The target is a DUF4913 domain-containing protein from Streptomyces.

Target sequence: MEPAERQERLRELAVWVDWLRTTFELHNSIPTCWYLHSPVVEHLTALYAGWIRTYAGEQVPGRELAEVDWINALHALTPRLQLAACAAGQHEQPPPMPRKRPGAADDFETFLETSRSTTEPARHPAEADLGRRRAENALTGR

Starting binder: SREQIERMERALEKMQKFMDRMAKRIKEENDDDDGDDGGAFERRFLRIAKKQFERMMRILERMLKRA

This is the structural model for those sequences.
């Protein structure tokens, strides 16, 4: 992943996190230093993807259940986002895990290659469709 | 519950202000030469945020009718 692409993703996430903190009054639950804590970033990223799926989708039966699921996910994640050390002004990252295990790396690397490189589901085929739509929207979105 | 209604009203006000600020920023950036690529994220974000805002407005209206 290119550094510029990661920076862009983080900027977009930051706009949404600011939206979330402001509109739902979550200043105490989501620390201002959220971007310094990888587990917090991962949780917020998943919640953001869920927000997009919940509210950007077409009007389909069961839409109410998706909103409830997203709201429940927000409430479930809120306690995990508040770090006691961060609230006291400390920004410690978790220690790196030791991973010197020969043999087991083969199975894990195979898993990563098959699930991330070739059949990536997290970004969804709709992102490729979104690229085409963006070109069409530039024509009509005036 | 009155407190829930007041919280929702505050949230809706903050949503509107946030969306207005972002829309203003998009308009000012599009006056530059790179307006073609600029604002694509912000426009998609506003579309999604407006849908959430409209859903919460309908919920609030139902709560006020039952109060």
């Amino acid at each position: 992943m290119e550094p510029a692409e990661r920076q862009e993703r983080l900027r977009e996430l930051a706009v949404w996190v600011d939206w979330l903190r402001t509109t739902f009054e979550l200043h105490n639950s989501i620390p201002t230093c959220w971007y310094l804590h990888s587990p917090v970033v991962e949780h917020l990223t998943a919640l953001y993807a869920g927000w997009i799926r919940t509210y950007a989708g077409e009007q389909v039966p069961g839409r109410e259940l998706a909103e409830v699921d997203w709201i429940n996910a927000l409430h479930a994640l809120t306690p995990r986002l508040q770090l006691a050390a961060c609230a006291a002004g400390q920004h410690e990252q978790p220690p790196p895990m030791p991973r010197k295990r020969p043999g087991a790396a083969d199975d894990f690397e195979t898993f990563l290659e098959t699930s991330r490189s070739t059949t990536e589901p997290a970004r969804h085929p709709a992102e490729a469709d979104l690229g085409r739509r963006r070109a069409e929207n530039a024509l009509t979105g005036r | 519950s009155r407190e829930q209604i007041e919280r929702m009203e505050r949230a809706l006000e903050k949503m509107q202000k946030f969306m207005d600020r972002m829309a203003k920023r998009i308009k000012e950036e599009n006056d530059d030469d790179d307006g073609d690529d600029g604002g694509a994220f912000e426009r998609r974000f506003l579309r999604i945020a407006k849908k959430q805002f409209e859903r919460m407005m309908r919920i609030l209206e139902r709560m006020l009718k039952r109060a």

Every structure and binding outcome described here is a computational prediction, and none has been measured in an experiment.

Trial 1: What do the mutations F18L and R55E do to the starting binder?

Result: They are predicted to diminish binding sharply, so the starting design remains the reference, meaning the best design so far and the base for the next trial. Binder F18 lies against target D18 and W19, while binder R55 forms a salt bridge with target E67. The variant cannot be placed reliably, but leucine gives up an aromatic face, and glutamate would put a negative charge beside E67. Either could hurt.

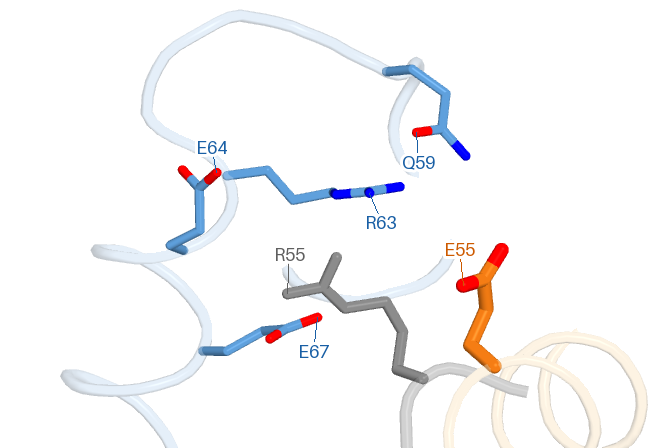
R55E laid onto the earlier pose near target Q59, R63, E64 and E67, with the old side chain gray, the new one orange and target residues blue. Dashes in these pictures mark polar contacts in a single prediction; the text follows the consensus of the predictions, so the two can differ.

Trial 2: How does the binder respond to R44H with R55G?

Result: This variant is expected to be a much weaker binder and is dropped. Binder R44 only grazes target Y48 and I52, whereas R55 pairs with target E67. No dependable pose emerges, though glycine removes the charged side chain and tends to destabilize helices, which may matter here in the binder's second helix.

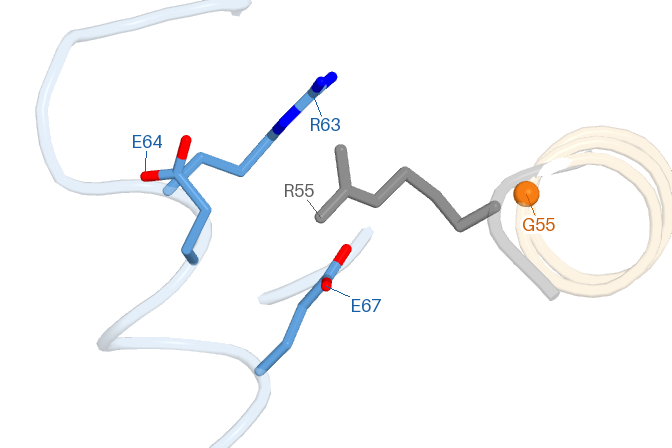
R55G laid onto the earlier pose, beside target R63, E64 and E67.

Trial 3: What happens with K14H and K51R?

Result: The pair is predicted to boost binding, and both mutations enter the reference. In the first helix, binder H14 keeps the lysine's contacts with target T22 and T23, trading a salt bridge to E25 for a hydrogen bond. Binder K51 hydrogen bonds to the target backbone at G57, while R51 reaches it at Y55 and A56. Arginine's branched tip suits backbone carbonyls, but either mutation could supply the gain. Binder M15 also loses touch with target F24.

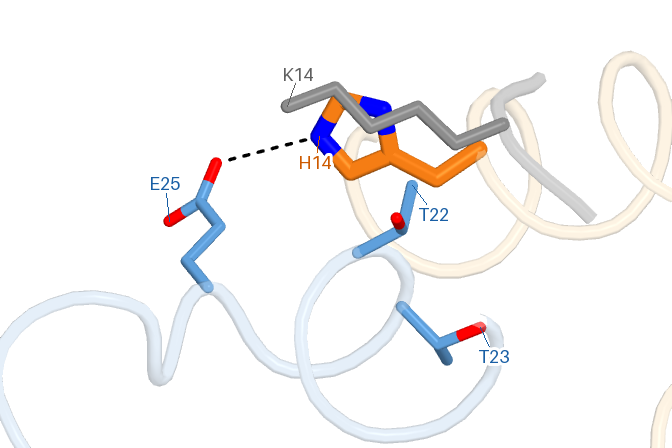
K14H beside target T22, T23 and E25.

Trial 4: What comes of combining F41S and A49Y?

Result: Predicted binding diminishes greatly, and the reference stands. Binder F41 rests on target E12 and V15, and binder A49 nestles against target W19 and W51. The variant's placement is uncertain. Serine may leave a gap at the first site, while tyrosine may crowd the tryptophans at the second.

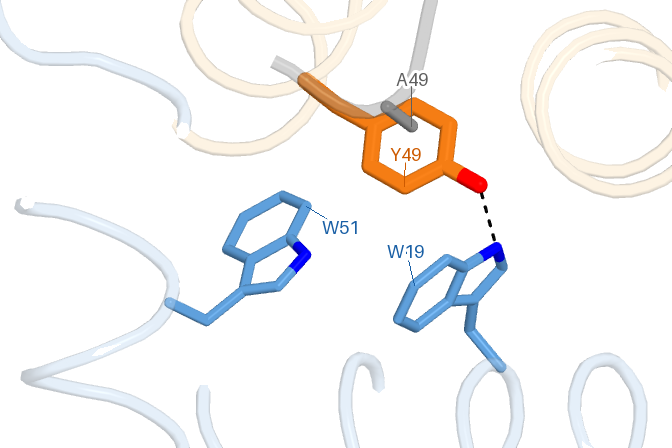
A49Y beside target W19 and W51.

Trial 5: How about M15Q together with R66A?

Result: A far weaker binder is expected, so neither is kept. Binder M15 sits against target W19 and T23, while binder R66 has no lasting contact with the target. Although the variant has no trustworthy pose, the likelier cause is a polar amide replacing methionine against the tryptophan.

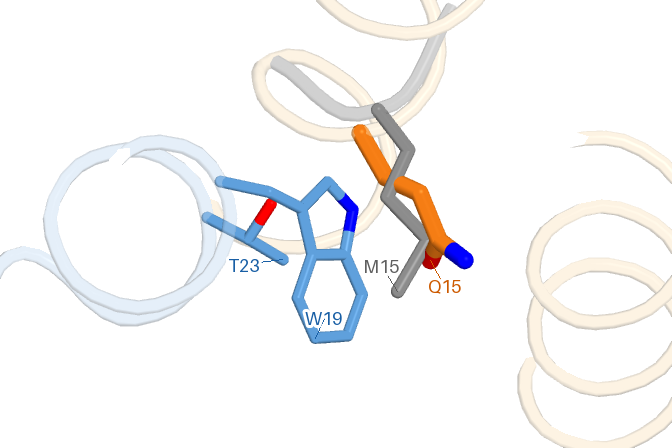
M15Q beside target W19 and T23.

Trial 6: What do two tyrosines, F18Y and I48Y, bring?

Result: They are predicted to diminish binding substantially and are discarded. Binder Y18 keeps its target neighbors, touches T22, and adds hydrogen bonds to D18 and the W19 backbone. Binder Y48 retains target W51, Y55 and A56 but loses I52. Elsewhere, binder A49 loses target W51 and binder A11 gains target F24. A poor fit at position 48 may outweigh the new hydrogen bonds.

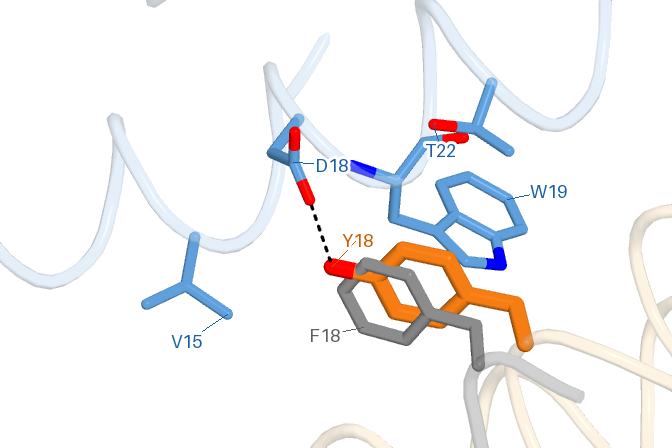
F18Y among target V15, D18, W19 and T22.

Trial 7: Where do F41I and R51S take the design?

Result: It is expected to be a much weaker binder, leaving the reference unchanged. Binder I41 touches target E8 and E12 instead of E12 and V15, so it loses its hydrophobic partner. Binder S51 still hydrogen bonds to the target backbone at Y55, but no longer at A56. A new salt bridge from binder R44 to target E12 apparently cannot compensate.

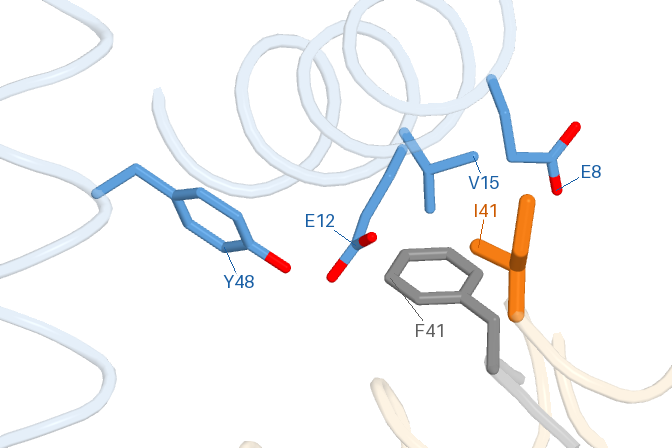
F41I near target E8, E12, V15 and Y48.

Trial 8: What if two arginines change, through R10L and R55K?

Result: Binding is predicted to diminish steeply, and both arginines stay. Binder L10 still touches target E25 but cannot form R10's salt bridge. Binder K55 keeps R55's contacts with target Y55 and E67, and makes a salt bridge to E67 that the current reference lacks. This points tentatively to the lost charge at position 10, though binder R51 also loses its hydrogen bond to the backbone of target A56.

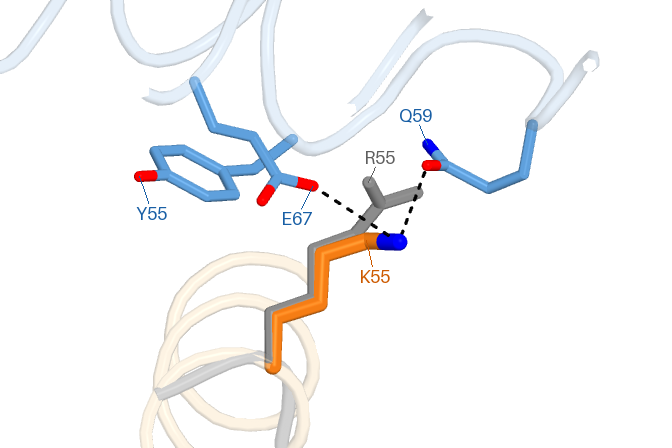
R55K beside target Y55, Q59 and E67.

Trial 9: How do M15L and I59Y fare?

Result: The prediction is a far weaker binder, which is set aside. Binder M15 contacts target W19 and T23, while binder I59 just brushes target E67. Branched leucine may fit less well than flexible methionine, or tyrosine may be too bulky. Without a reliable pose, the contacts cannot settle it.

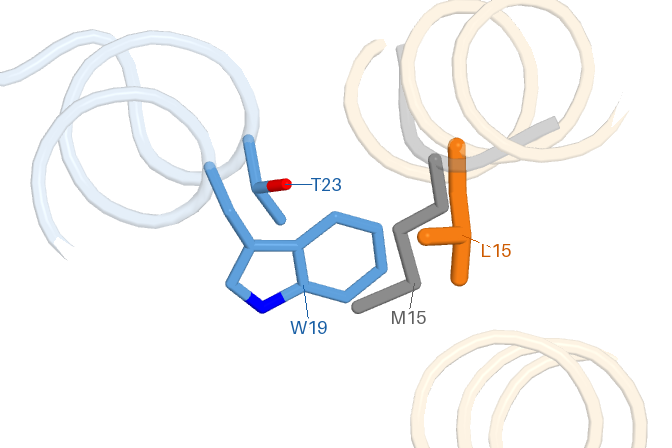
M15L laid onto the earlier pose, beside target W19 and T23.

Trial 10: And M15L paired with A11I?

Result: This pair is also predicted to diminish binding greatly and is not kept. Binder A11 and M15 both touch target T23 in the reference, and the variant again has no convincing placement. Every replacement of M15 has now accompanied a large loss, suggesting that its slender shape suits target W19, although it has never been mutated alone.

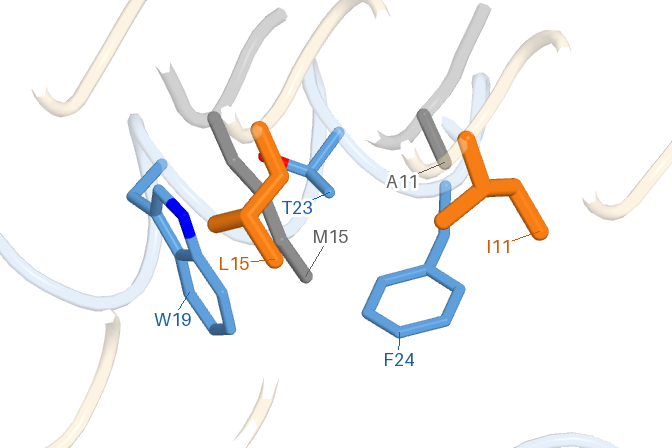
M15L and A11I near target W19, T23 and F24.

Trial 11: What is the effect of R10E with F45N?

Result: Expected binding is much weaker, so the reference holds. Binder F45 sits in a hydrophobic patch made of target V15, W16, W19 and W51, which a small, polar asparagine would probably fill poorly. Binder E10 would swap the salt bridge with target E25 for repulsion. Both explanations are inferences, as the new pose is unresolved.

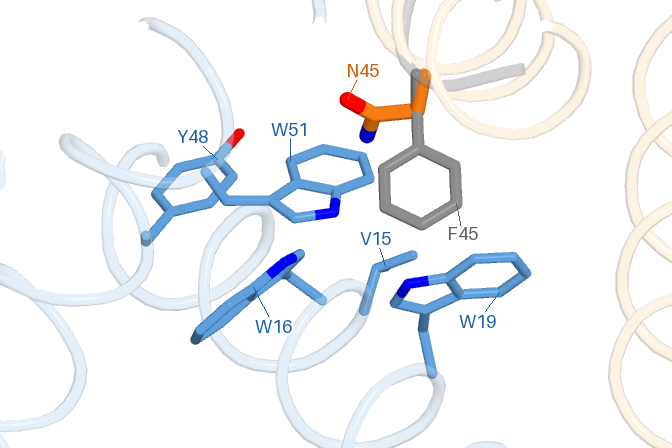
F45N laid onto the earlier pose, among target V15, W16, W19, Y48 and W51.

Trial 12: What follows from R10Y and I48Q?

Result: Together they are predicted to diminish binding severely, and neither goes forward. Tyrosine cannot supply binder R10's charge to target E25. Glutamine seems a poor match for binder I48's largely nonpolar surroundings, target W51, I52, Y55 and A56. The variant's own contacts are too uncertain to interpret.

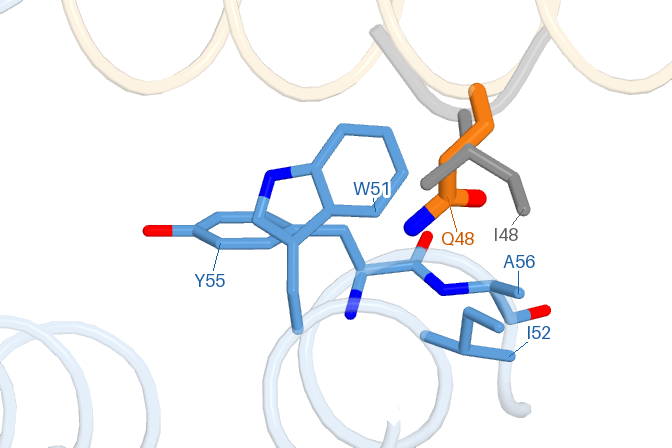
I48Q laid onto the earlier pose, near target W51, I52, Y55 and A56.

Trial 13: How does F18W play out alongside R58A?

Result: This design is expected to be a stronger binder and becomes the reference. Like phenylalanine, binder W18 lies against target W19, but it also reaches V15 and T22 and hydrogen bonds to D18. Tryptophan's broad ring and NH donor plausibly suit this mixed surface. Binder position 58 makes no steady contact before or after, so F18W is the likelier contributor, though it is not tested alone. The gain comes despite binder R55 approaching the like-charged target R63.

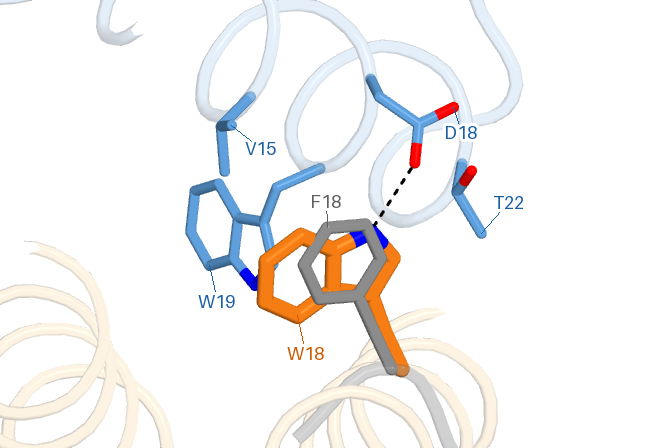
F18W among target V15, D18, W19 and T22.

Trial 14: What do H14N and A49L change?

Result: They are predicted to diminish binding and are left behind. Binder N14 keeps the hydrogen bond to target E25 and adds one to the T23 backbone, but lacks histidine's close fit against T22 and E25. Binder L49 touches the same target residues as alanine, W19 and W51, and binder A11 gains target F24. Lost ring contact or crowding could be responsible.

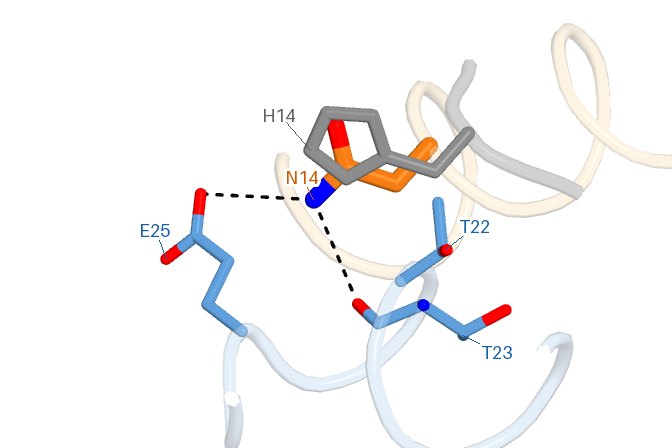
H14N beside target T22, T23 and E25.

Trial 15: What about A49L with A11I instead?

Result: A weaker binder is expected, and the reference stays. Binder A11 only skims target T23, whereas I11 reaches target F24. Binder L49 again meets target W19 and W51, and binder H14 loses target T22. Each enlargement of A49 has come with a loss, which suggests limited room beside the tryptophans.

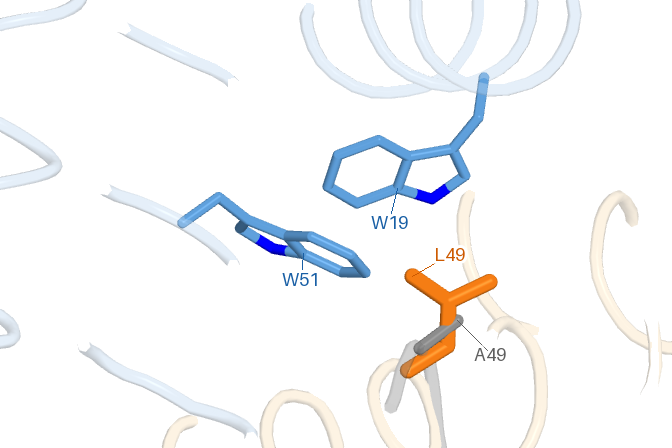
A49L beside target W19 and W51.

Trial 16: How does A11I combine with M56W?

Result: Predicted binding is essentially unchanged, so the reference is retained. Binder I11 again reaches target F24. Binder M56 has no stable contact, but W56 meets target F24 and I71 and hydrogen bonds to Y55. Binder M15 and W18 gain target F24 and T23 respectively, while binder H14 loses target T22. The contacts do not explain why this broader interface brings no benefit.

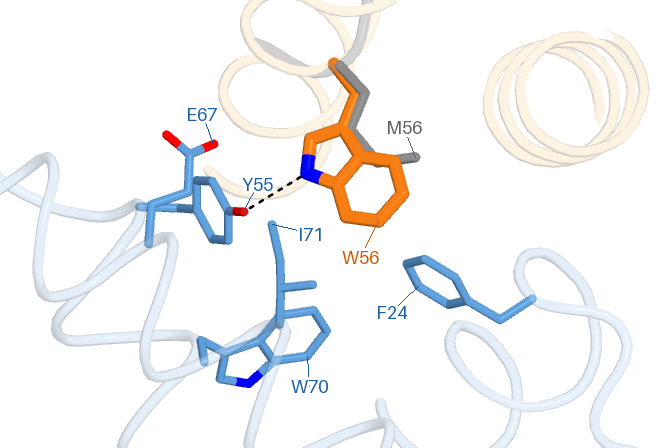
M56W near target F24, Y55, E67, W70 and I71, with the old binder laid onto the new pose.

The best design overall comes from trial 13. It carries K14H, F18W, K51R and R58A, has a confidently modelled interface, and is expected to be a stronger binder than the start.

Final binder: SREQIERMERALEHMQKWMDRMAKRIKEENDDDDGDDGGAFERRFLRIAKRQFERMMAILERMLKRA

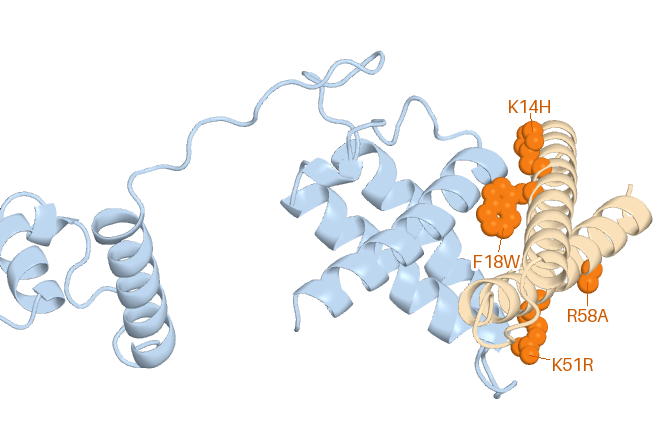
The whole final complex, with the target pale blue, the binder pale orange and side chains that differ from the start as orange spheres.

What does this target want from a binder? Because the mutations all come in pairs, the preference at any one position is an inference. The predictions favor close hydrophobic coverage of the surface around target W19 and W51. On the binder, that means flexible M15, aromatic F41 and F45, branched I48 and small A49, with W18 offering both a broad ring and a hydrogen bond to target D18. Binder Q52, never varied, hydrogen bonds to target W51.

Around that core, the predictions favor positive charges and hydrogen bond donors: binder R10 and H14 facing target E25, binder R51 along the target backbone from Y55 to G57, and binder R55 near target E67. They disfavor removing those charges, putting smaller or polar side chains in the hydrophobic core, and enlarging binder I48 or A49. Extra contacts alone, such as those around target F24, are not enough to boost predicted binding.